The target was the Smr domain from Fusobacterium.

Target sequence: MYNEIDLHHMNFDDALKVFIRKYNLLYKQGHRKEIMVIHGYGSKFLDSKPVIRTKIRAYFLRNKECVKMRLDMNPGITYVMPLKPLPIPRKNKR

Starting antibody Fv, numbered sequentially along each chain (H: marks heavy, L: marks light, and target residues have no prefix): VH: QVQLVQSGGGVVQPGRSLKLSCLASGYKLRDHNMNWVKQRPGRGLEWIGRIIAEVGSIHYNQDFKDRFTISRDKSKNTLYLQMNSLRPEDTAVYYCARESYRGFIDWGQGTLVTVSS VL: DIQMTQSPSTLSASVGDRVTITCKASENVYYALSWYQQKPGKAPKLLIYGASTLQTGVPSRFSGSGSGTDFTLTISSLQPDDFATYYCGQSYGSPSTFGQGTKVEVK

Here is the predicted structure of the unmutated complex.
Amino acid sequence: MYNEIDLHHMNFDDALKVFIRKYNLLYKQGHRKEIMVIHGYGSKFLDSKPVIRTKIRAYFLRNKECVKMRLDMNPGITYVMPLKPLPIPRKNKR
Amino acid sequence: QVQLVQSGGGVVQPGRSLKLSCLASGYKLRDHNMNWVKQRPGRGLEWIGRIIAEVGSIHYNQDFKDRFTISRDKSKNTLYLQMNSLRPEDTAVYYCARESYRGFIDWGQGTLVTVSS
Amino acid sequence: DIQMTQSPSTLSASVGDRVTITCKASENVYYALSWYQQKPGKAPKLLIYGASTLQTGVPSRFSGSGSGTDFTLTISSLQPDDFATYYCGQSYGSPSTFGQGTKVEVK
């Protein structure tokens, strides 16, 4: 049984905020099992639109001290093992 | 158990407005994308728009964007569809639906809107 | 927008028949395809998601197959409760789009 974080139909900036908040909540609650991250299949176009799959996987790779990424055969899903809480980004204009 | 209970429909004249309600129970609205779907009599399903789970951003089918507004009240766990400048072709059953990556996993019972002179 | 095309539009069948409904997407939706059943006066009900996974409580006579652009719903032995209209819907892109429906009616 996996914990799930469903991010489909979100743009990347929103998906990342939601992911970090839900991830840290699970971590605070003592959940240490793999988390199934549902980001969808994404677009094949990389010209002008962000691909949520590509960007969120890159985020996981940049944060290896906090999460250990495991790819799934289903391209709409990525698994992460929680190692540490994630830092809260401060990208809001307020 | 999840339930979506709809209200607010009826018979109205062209040019008038209606606000449809969809009361959710068994889960919090903020945890799932919520959708409105139109079905004209004897016709198929037409997606109107969605409000994104926690984020609250709203995506519309361009055909409805100018006259229809989706909103929610998290404290009442209720989703709304505001329909303005109603036309005879808006005569339909309107469904609210809870979304997951599996698709539309729960549906309200539908609300009939009839627009006639 | 991703167009979903079902065939046939109407299908006459008898109890016990094997029923096959097809759905074609105008572009690759991978496995993000769901099937819904709708009876007159009722809301649609999710039958199958991820192209081939049965939703909880759905009888095993229902099955789904396909990926990419071509998908099939099969009812292995039609029962009286299965006379209804069936829709495919894709969950890959936005806007969400549905096939036009296939009405399965008594022969």

Nothing was measured in a lab: every structure and every effect described here is a computational prediction.

## Design 1

The first substitutions were H:Ile52Leu/L:Ser91Arg. H:Ile52, in CDR-H2, lay against His9 and Met10 in a target loop, while L:Ser91, in CDR-L3, only grazed His9.

The pair was predicted to be damaging, so the starting design remained the parent sequence. No reliable binding pose emerged. Leucine's different branching may have fitted the loop poorly, or arginine may have crowded His9, but the two effects could not be separated.

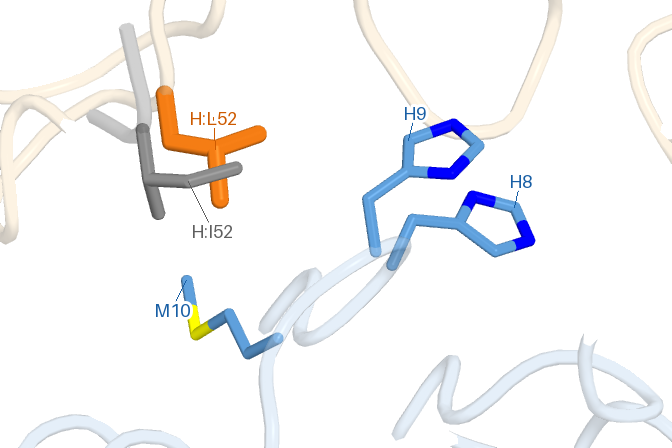
H:Ile52Leu beside His8, His9 and Met10, with the old side chain in gray, the new one in orange and target residues in blue. The close-ups each come from a single predicted structure, whose polar contacts are dashed; the description keeps to bonds found in a majority of the models.

## Design 2

Next came H:Asp31Trp/H:Ser57Thr. H:Asp31, in CDR-H1, had no consistent target contact, and H:Ser57, in CDR-H2, just reached Asp14 on a target helix.

This design was expected to be a stronger binder and became the parent sequence. H:Trp31 made a backbone hydrogen bond with Lys22, and H:Thr57 hydrogen-bonded to Asp14. H:Val55 also settled against Lys17, and the L:Ser91 backbone bonded to His8. A better grip on the helix was a plausible explanation, though neither substitution could be credited alone.

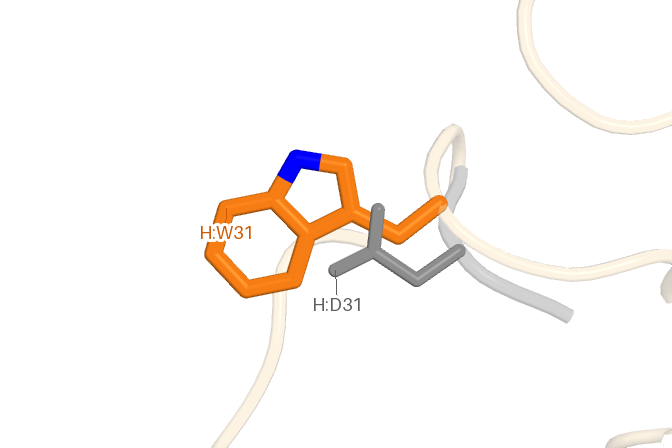
H:Asp31Trp, with no target residue near enough to be drawn.

## Design 3

H:Arg50Gly removed a CDR-H2 side chain that both rested on His9 and hydrogen-bonded to it.

The result was a much poorer predicted binder, and it was dropped. The complex could no longer be placed with confidence. Glycine offers neither arginine's long packing surface nor its side-chain hydrogen-bond donors, so His9 probably lost an important support.

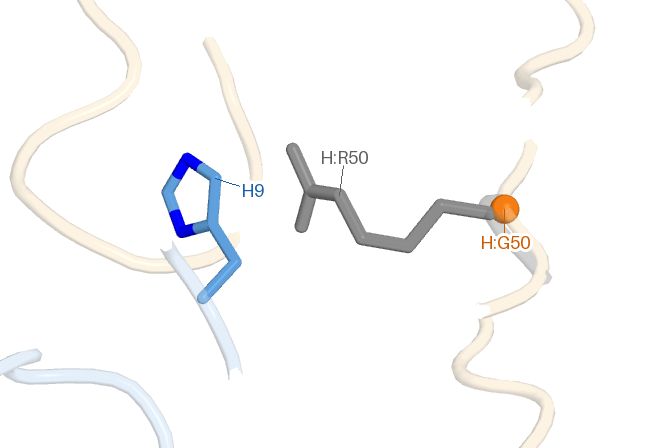
H:Arg50Gly near His9, overlaid on the parent's pose.

## Design 4

H:Ile52Thr changed the residue that, in the parent sequence, sat against Met10.

It was expected to hurt badly and was not kept. No dependable pose was found. Threonine retains isoleucine's beta branch but is shorter and polar, which suggested that Met10 needed a full-sized hydrophobic partner.

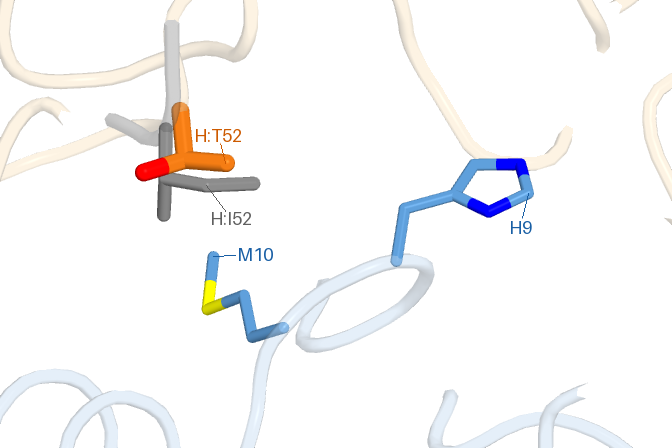
H:Ile52Thr next to His9 and Met10.

## Design 5

This design carried H:Tyr101Arg/L:Ser91Thr. H:Tyr101, in CDR-H3, lay on the strand residues Asp6 and Ile38 and bonded to Asp6 through its backbone. The L:Ser91 backbone hydrogen-bonded to His8 and His9.

Binding was predicted to weaken sharply, and the parent sequence stayed. The pose was too uncertain to read contacts from. Arginine might pair with Asp6, but it is a poor replacement for an aromatic ring over Ile38. Threonine's extra methyl could also have disturbed the approach to the histidines.

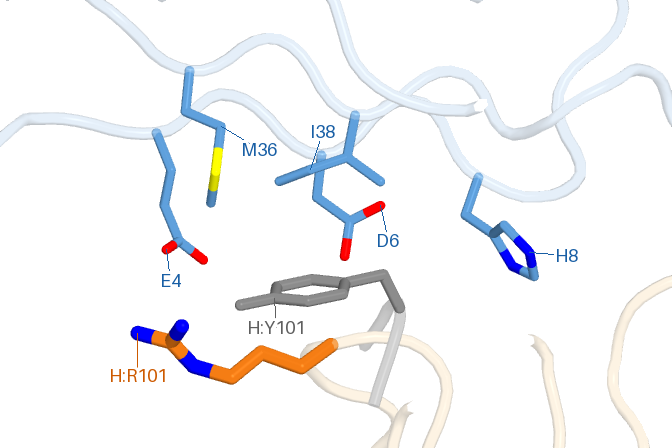
H:Tyr101Arg overlaid on the parent's pose, among Glu4, Asp6, His8, Met36 and Ile38.

## Design 6

H:Arg50Ile put a branched hydrocarbon where arginine had packed against His9 and bonded to it.

The substitution was predicted to be severely damaging and was discarded. It gave no trustworthy pose. Hydrophobic bulk apparently could not stand in for arginine's reach and polar tip.

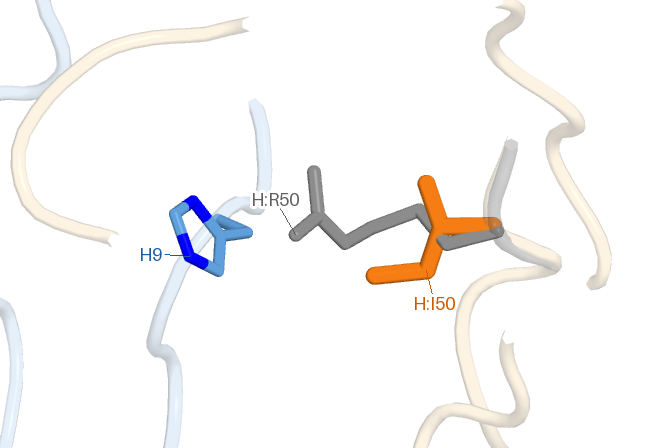
H:Arg50Ile beside His9, overlaid on the parent's pose.

## Design 7

H:Arg50Asn/H:Thr57Arg replaced two hydrogen-bonding residues, the partners of His9 and Asp14 respectively.

This was a poorer predicted binder, so neither substitution was retained. H:Asn50 touched Phe45 instead of His9, and H:Arg57 formed a salt bridge with Asp14. H:Glu99 and H:Ser100 gained bonds to His8, while the L:Ser91 bond to His8 and the H:Val55 contact with Lys17 disappeared. Given the other position 50 variants, losing the arginine on His9 was the likelier cause, and the new salt bridge evidently did not make up for it.

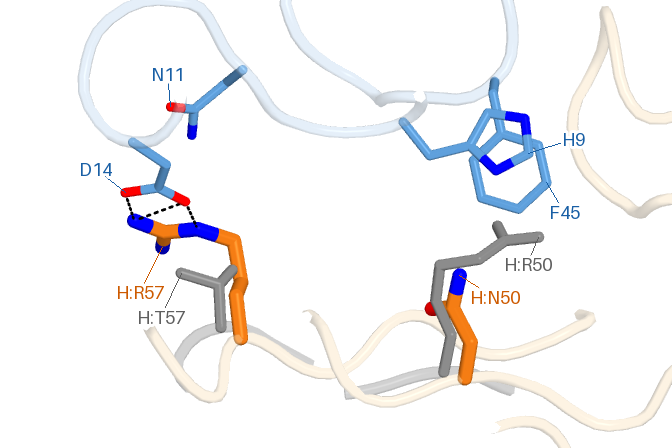
H:Arg50Asn/H:Thr57Arg with His9, Asn11, Asp14 and Phe45.

## Design 8

L:Ser94Ile altered a small polar CDR-L3 residue that rested against Phe45 in a second target loop.

It was predicted to strengthen binding greatly, and this design became the parent sequence. L:Ile94 covered both Phe45 and Leu46, two greasy side chains that a branched hydrocarbon can bury far better than serine can. That was the likely source of the gain.

Elsewhere, H:Trp31 traded its backbone bond to Lys22 for packing against Val18 and Arg21. H:His59 left Phe45, L:Tyr30 left Tyr41, and the framework residue H:Lys74 came near the like-charged Arg21.

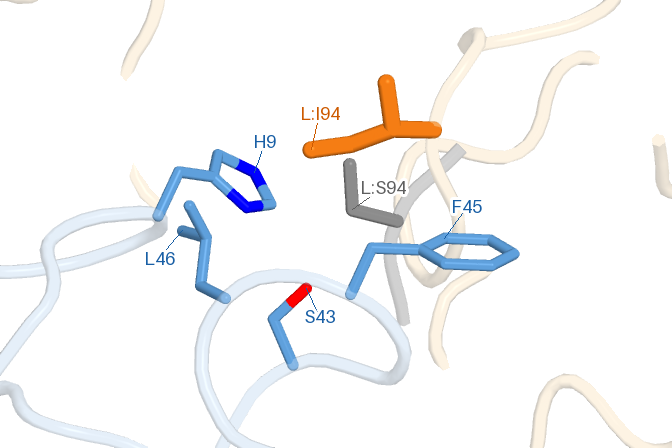
L:Ser94Ile with His9, Ser43, Phe45 and Leu46.

## Design 9

L:Tyr92Arg replaced a CDR-L3 ring that leaned on Lys44.

The change was predicted to be tolerated but brought no advantage, so the parent sequence was unchanged. L:Arg92 made a backbone hydrogen bond with Ser43, and L:Ile94 lost its Phe45 contact. The ring on Lys44 therefore seemed dispensable.

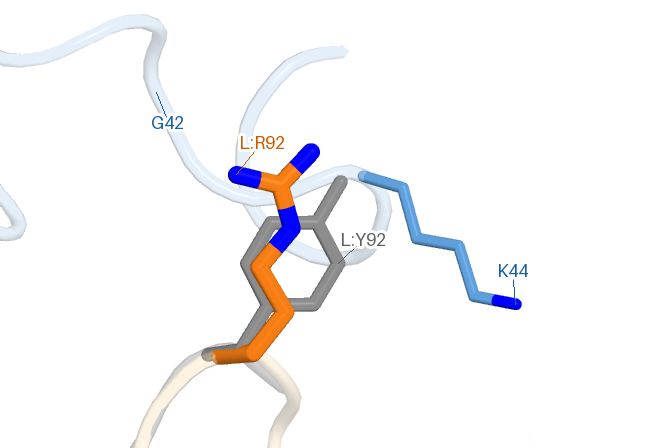
L:Tyr92Arg near Gly42 and Lys44.

## Design 10

In H:Thr57Asp/L:Gly93Leu, the threonine had been bonded to Asp14, and the CDR-L3 glycine had lightly brushed Lys44 and Phase45's side of the same loop.

The design was expected to be a far weaker binder and was set aside. Its pose was unresolved. An aspartate facing Asp14 would be expected to repel it, and leucine may have been too bulky or too restrictive for the glycine's place in the loop. Either could have been responsible.

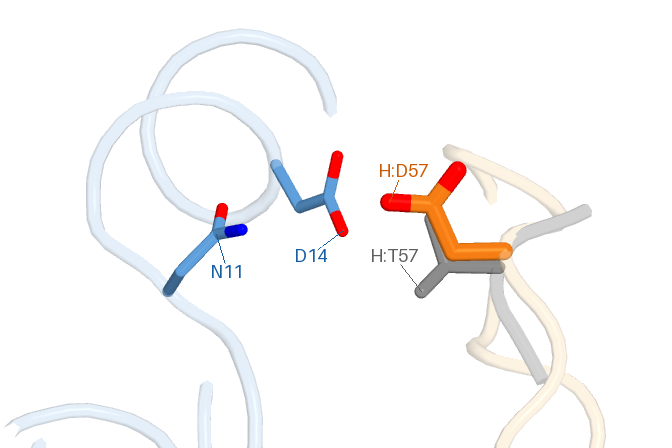
H:Thr57Asp overlaid on the parent's pose, near Asn11 and Asp14.

## Design 11

L:Ser91Gly/L:Tyr92Arg changed two neighbors: the serine at the edge of His9 and the tyrosine against Lys44.

Together they were expected to hurt considerably, and they were not carried forward. The pose shifted. L:Gly91 still grazed His9 and L:Arg92 bonded to the Gly42 backbone, but H:Trp31 lost Val18, Arg21 and Lys22, despite new heavy-chain contacts with His8, His9 and Met36. Since L:Tyr92Arg alone had been neutral, the glycine was implicated, at least in this combination. It may have loosened CDR-L3.

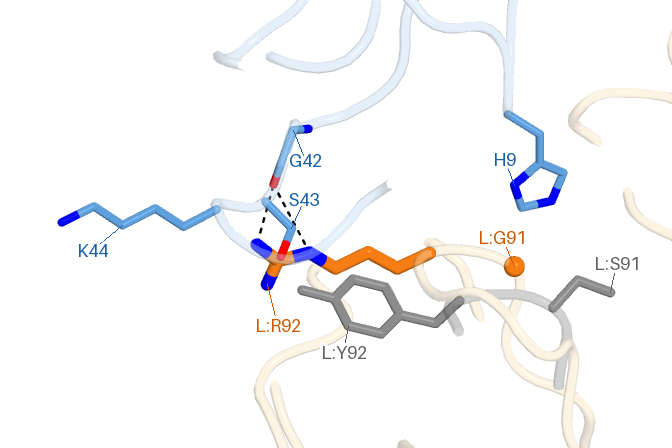
L:Ser91Gly/L:Tyr92Arg with His9, Gly42, Ser43 and Lys44.

## Design 12

H:Asn33Pro replaced a CDR-H1 residue that hydrogen-bonded to the His8 backbone.

A weaker binder was expected from this substitution, and the parent sequence was kept. Proline packed against His8 but could not donate a hydrogen bond. H:Arg50 switched from resting on His9 to bonding with its backbone, and H:Glu54 and H:Glu99 gained bonds to Arg21 and His8. These additions apparently did not offset the lost asparagine bond and arginine packing.

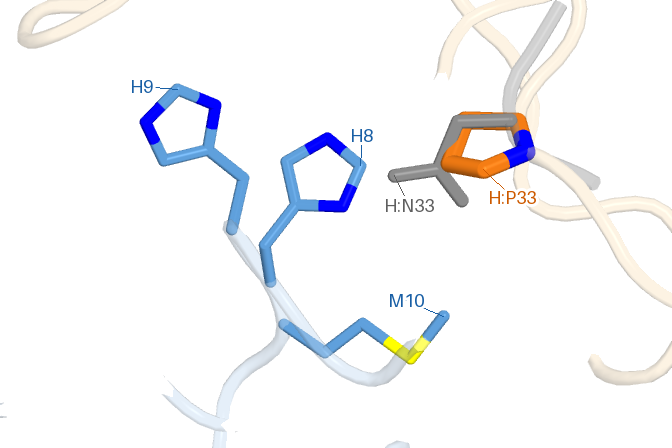
H:Asn33Pro beside His8, His9 and Met10.

## Design 13

H:Ile52Val/H:Tyr101Arg combined substitutions at the residue touching Met10 and at the ring spanning Asp6, His8 and Ile38, whose backbone also bonded to Asp6.

The combination was predicted to be highly damaging and was rejected. No convincing pose was obtained. Valine, one carbon shorter, may have fallen short of Met10, while arginine removed the aromatic surface. Both positions had featured in earlier losses, so the blame could not be assigned.

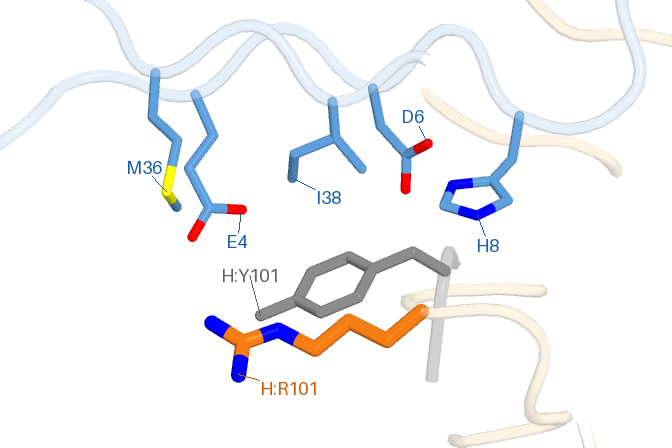
H:Tyr101Arg overlaid on the parent's pose, with Glu4, Asp6, His8, Met36 and Ile38.

## Design 14

H:Ser100Thr added a methyl group to a CDR-H3 residue that made only glancing contact with Asp6.

Predicted binding weakened greatly, so serine stayed. H:Thr100 skimmed Asp6 and His8, and the contacts did not explain so large an effect. One possibility was that beta branching disturbed the loop between H:Glu99 and H:Tyr101.

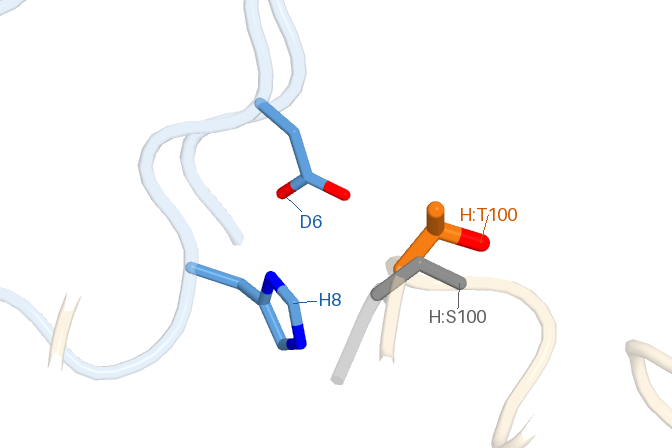
H:Ser100Thr next to Asp6 and His8.

## Design 15

The substitutions here were H:His59Lys/L:Tyr92Glu. H:His59, in CDR-H2, lay against Leu46, and L:Tyr92 against Lys44.

The design was expected to bind about as well as the parent sequence, which it did not replace. Neither new side chain held a steady contact, so the glutamate did not pair with Lys44. The salt bridge from L:Glu27 to Lys44 and the L:Ile94 contact with Phe45 were lost, while H:Glu99 and the L:Ser91 backbone gained bonds to His8 and His9. These peripheral contacts appeared to be exchangeable.

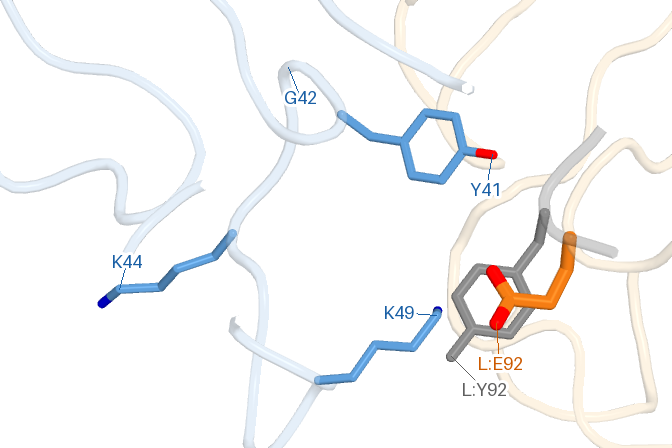
L:Tyr92Glu with Tyr41, Gly42, Lys44 and Lys49.

## Design 16

H:Thr57Asn/H:Tyr101Trp replaced the hydrogen-bond partner of Asp14 and enlarged the ring lying over Asp6, His8 and Ile38.

This made a much poorer predicted binder, and it was not kept. H:Asn57 only brushed Asn11 and Asp14. H:Trp101 retained its Asp6 and Ile38 contacts and reached Met36 and Ile77, but left His8. Although contacts with His9 and Tyr41 appeared elsewhere, H:Trp31 lost Val18, Arg21 and Lys22. The larger ring, the missing Asp14 bond or both may have eased the antibody away from the helix.

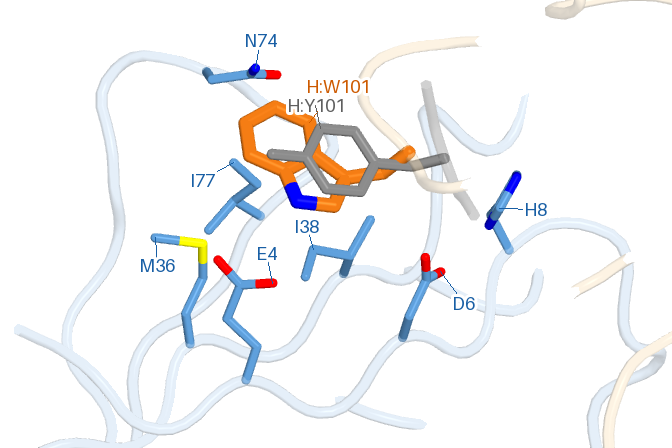
H:Tyr101Trp among Asp6, His8, Met36, Ile38 and Ile77.

## Design 17

H:Tyr101Ile/L:Tyr92Gln exchanged two tyrosines, the first on Asp6, His8 and Ile38 and the second on Lys44.

The pair was predicted to weaken binding severely, leaving the parent sequence in place. No credible pose remained. Position 92 had accepted arginine and glutamate, so H:Tyr101Ile was the stronger suspect. Isoleucine is hydrophobic but lacks the broad, flat face that covered this patch.

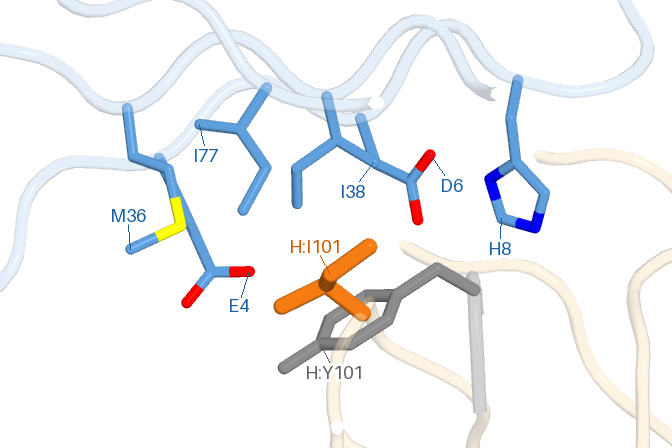
H:Tyr101Ile among Asp6, His8, Met36, Ile38 and Ile77.

## What the predictions favored

The best design overall was design 8, carrying H:Asp31Trp/H:Ser57Thr/L:Ser94Ile. It was expected to be a much stronger binder than the starting antibody, and its interface was predicted with confidence.

Final sequence: VH: QVQLVQSGGGVVQPGRSLKLSCLASGYKLRWHNMNWVKQRPGRGLEWIGRIIAEVGTIHYNQDFKDRFTISRDKSKNTLYLQMNSLRPEDTAVYYCARESYRGFIDWGQGTLVTVSS VL: DIQMTQSPSTLSASVGDRVTITCKASENVYYALSWYQQKPGKAPKLLIYGASTLQTGVPSRFSGSGSGTDFTLTISSLQPDDFATYYCGQSYGIPSTFGQGTKVEVK

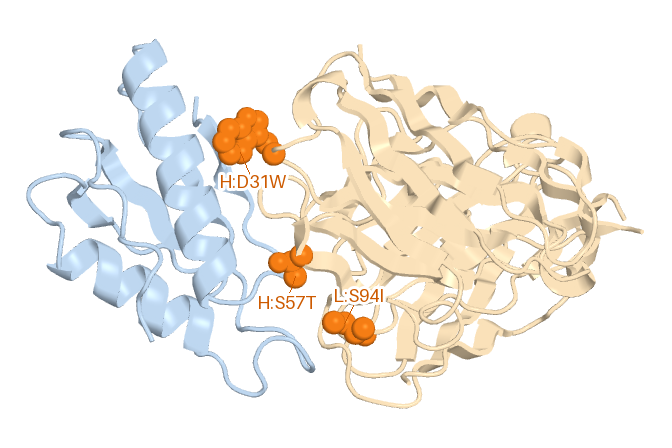
The final complex, with the target in pale blue, the binder in pale orange and the side chains that differ from the start as orange spheres.

At the His8 to Met10 loop, the predictions favored the original residues: H:Asn33 donating a bond to the His8 backbone, long, polar H:Arg50 against His9, and hydrophobic H:Ile52 on Met10, with H:Glu99 also bonding to His9. Over Asp6, His8 and Ile38 they favored H:Tyr101, although it was never replaced alone. Serine was preferred at H:100 and L:91, even though both made little contact.

The predicted gains came on either side of this core. The clearest was a branched hydrophobic side chain at L:94, covering Phe45 and Leu46. On the helix, a large aromatic at H:31 and a small hydroxyl-bearing residue at H:57 were favored as a pair, ending up across Val18, Arg21, Lys22 and Leu25 and bonded to Asp14, respectively. H:Glu54 paired with Arg21 and H:Val55 lay on Asp14 and Lys17, but neither was varied. L:92, and probably H:59, had room for change.

The predictions argued against shortening H:50 or H:52, putting proline at H:33 or adding a branch at H:100. On the less direct evidence of paired substitutions, they also discouraged replacing H:Tyr101 or L:Ser91, adding bulk at L:93 and placing a negative charge opposite Asp14.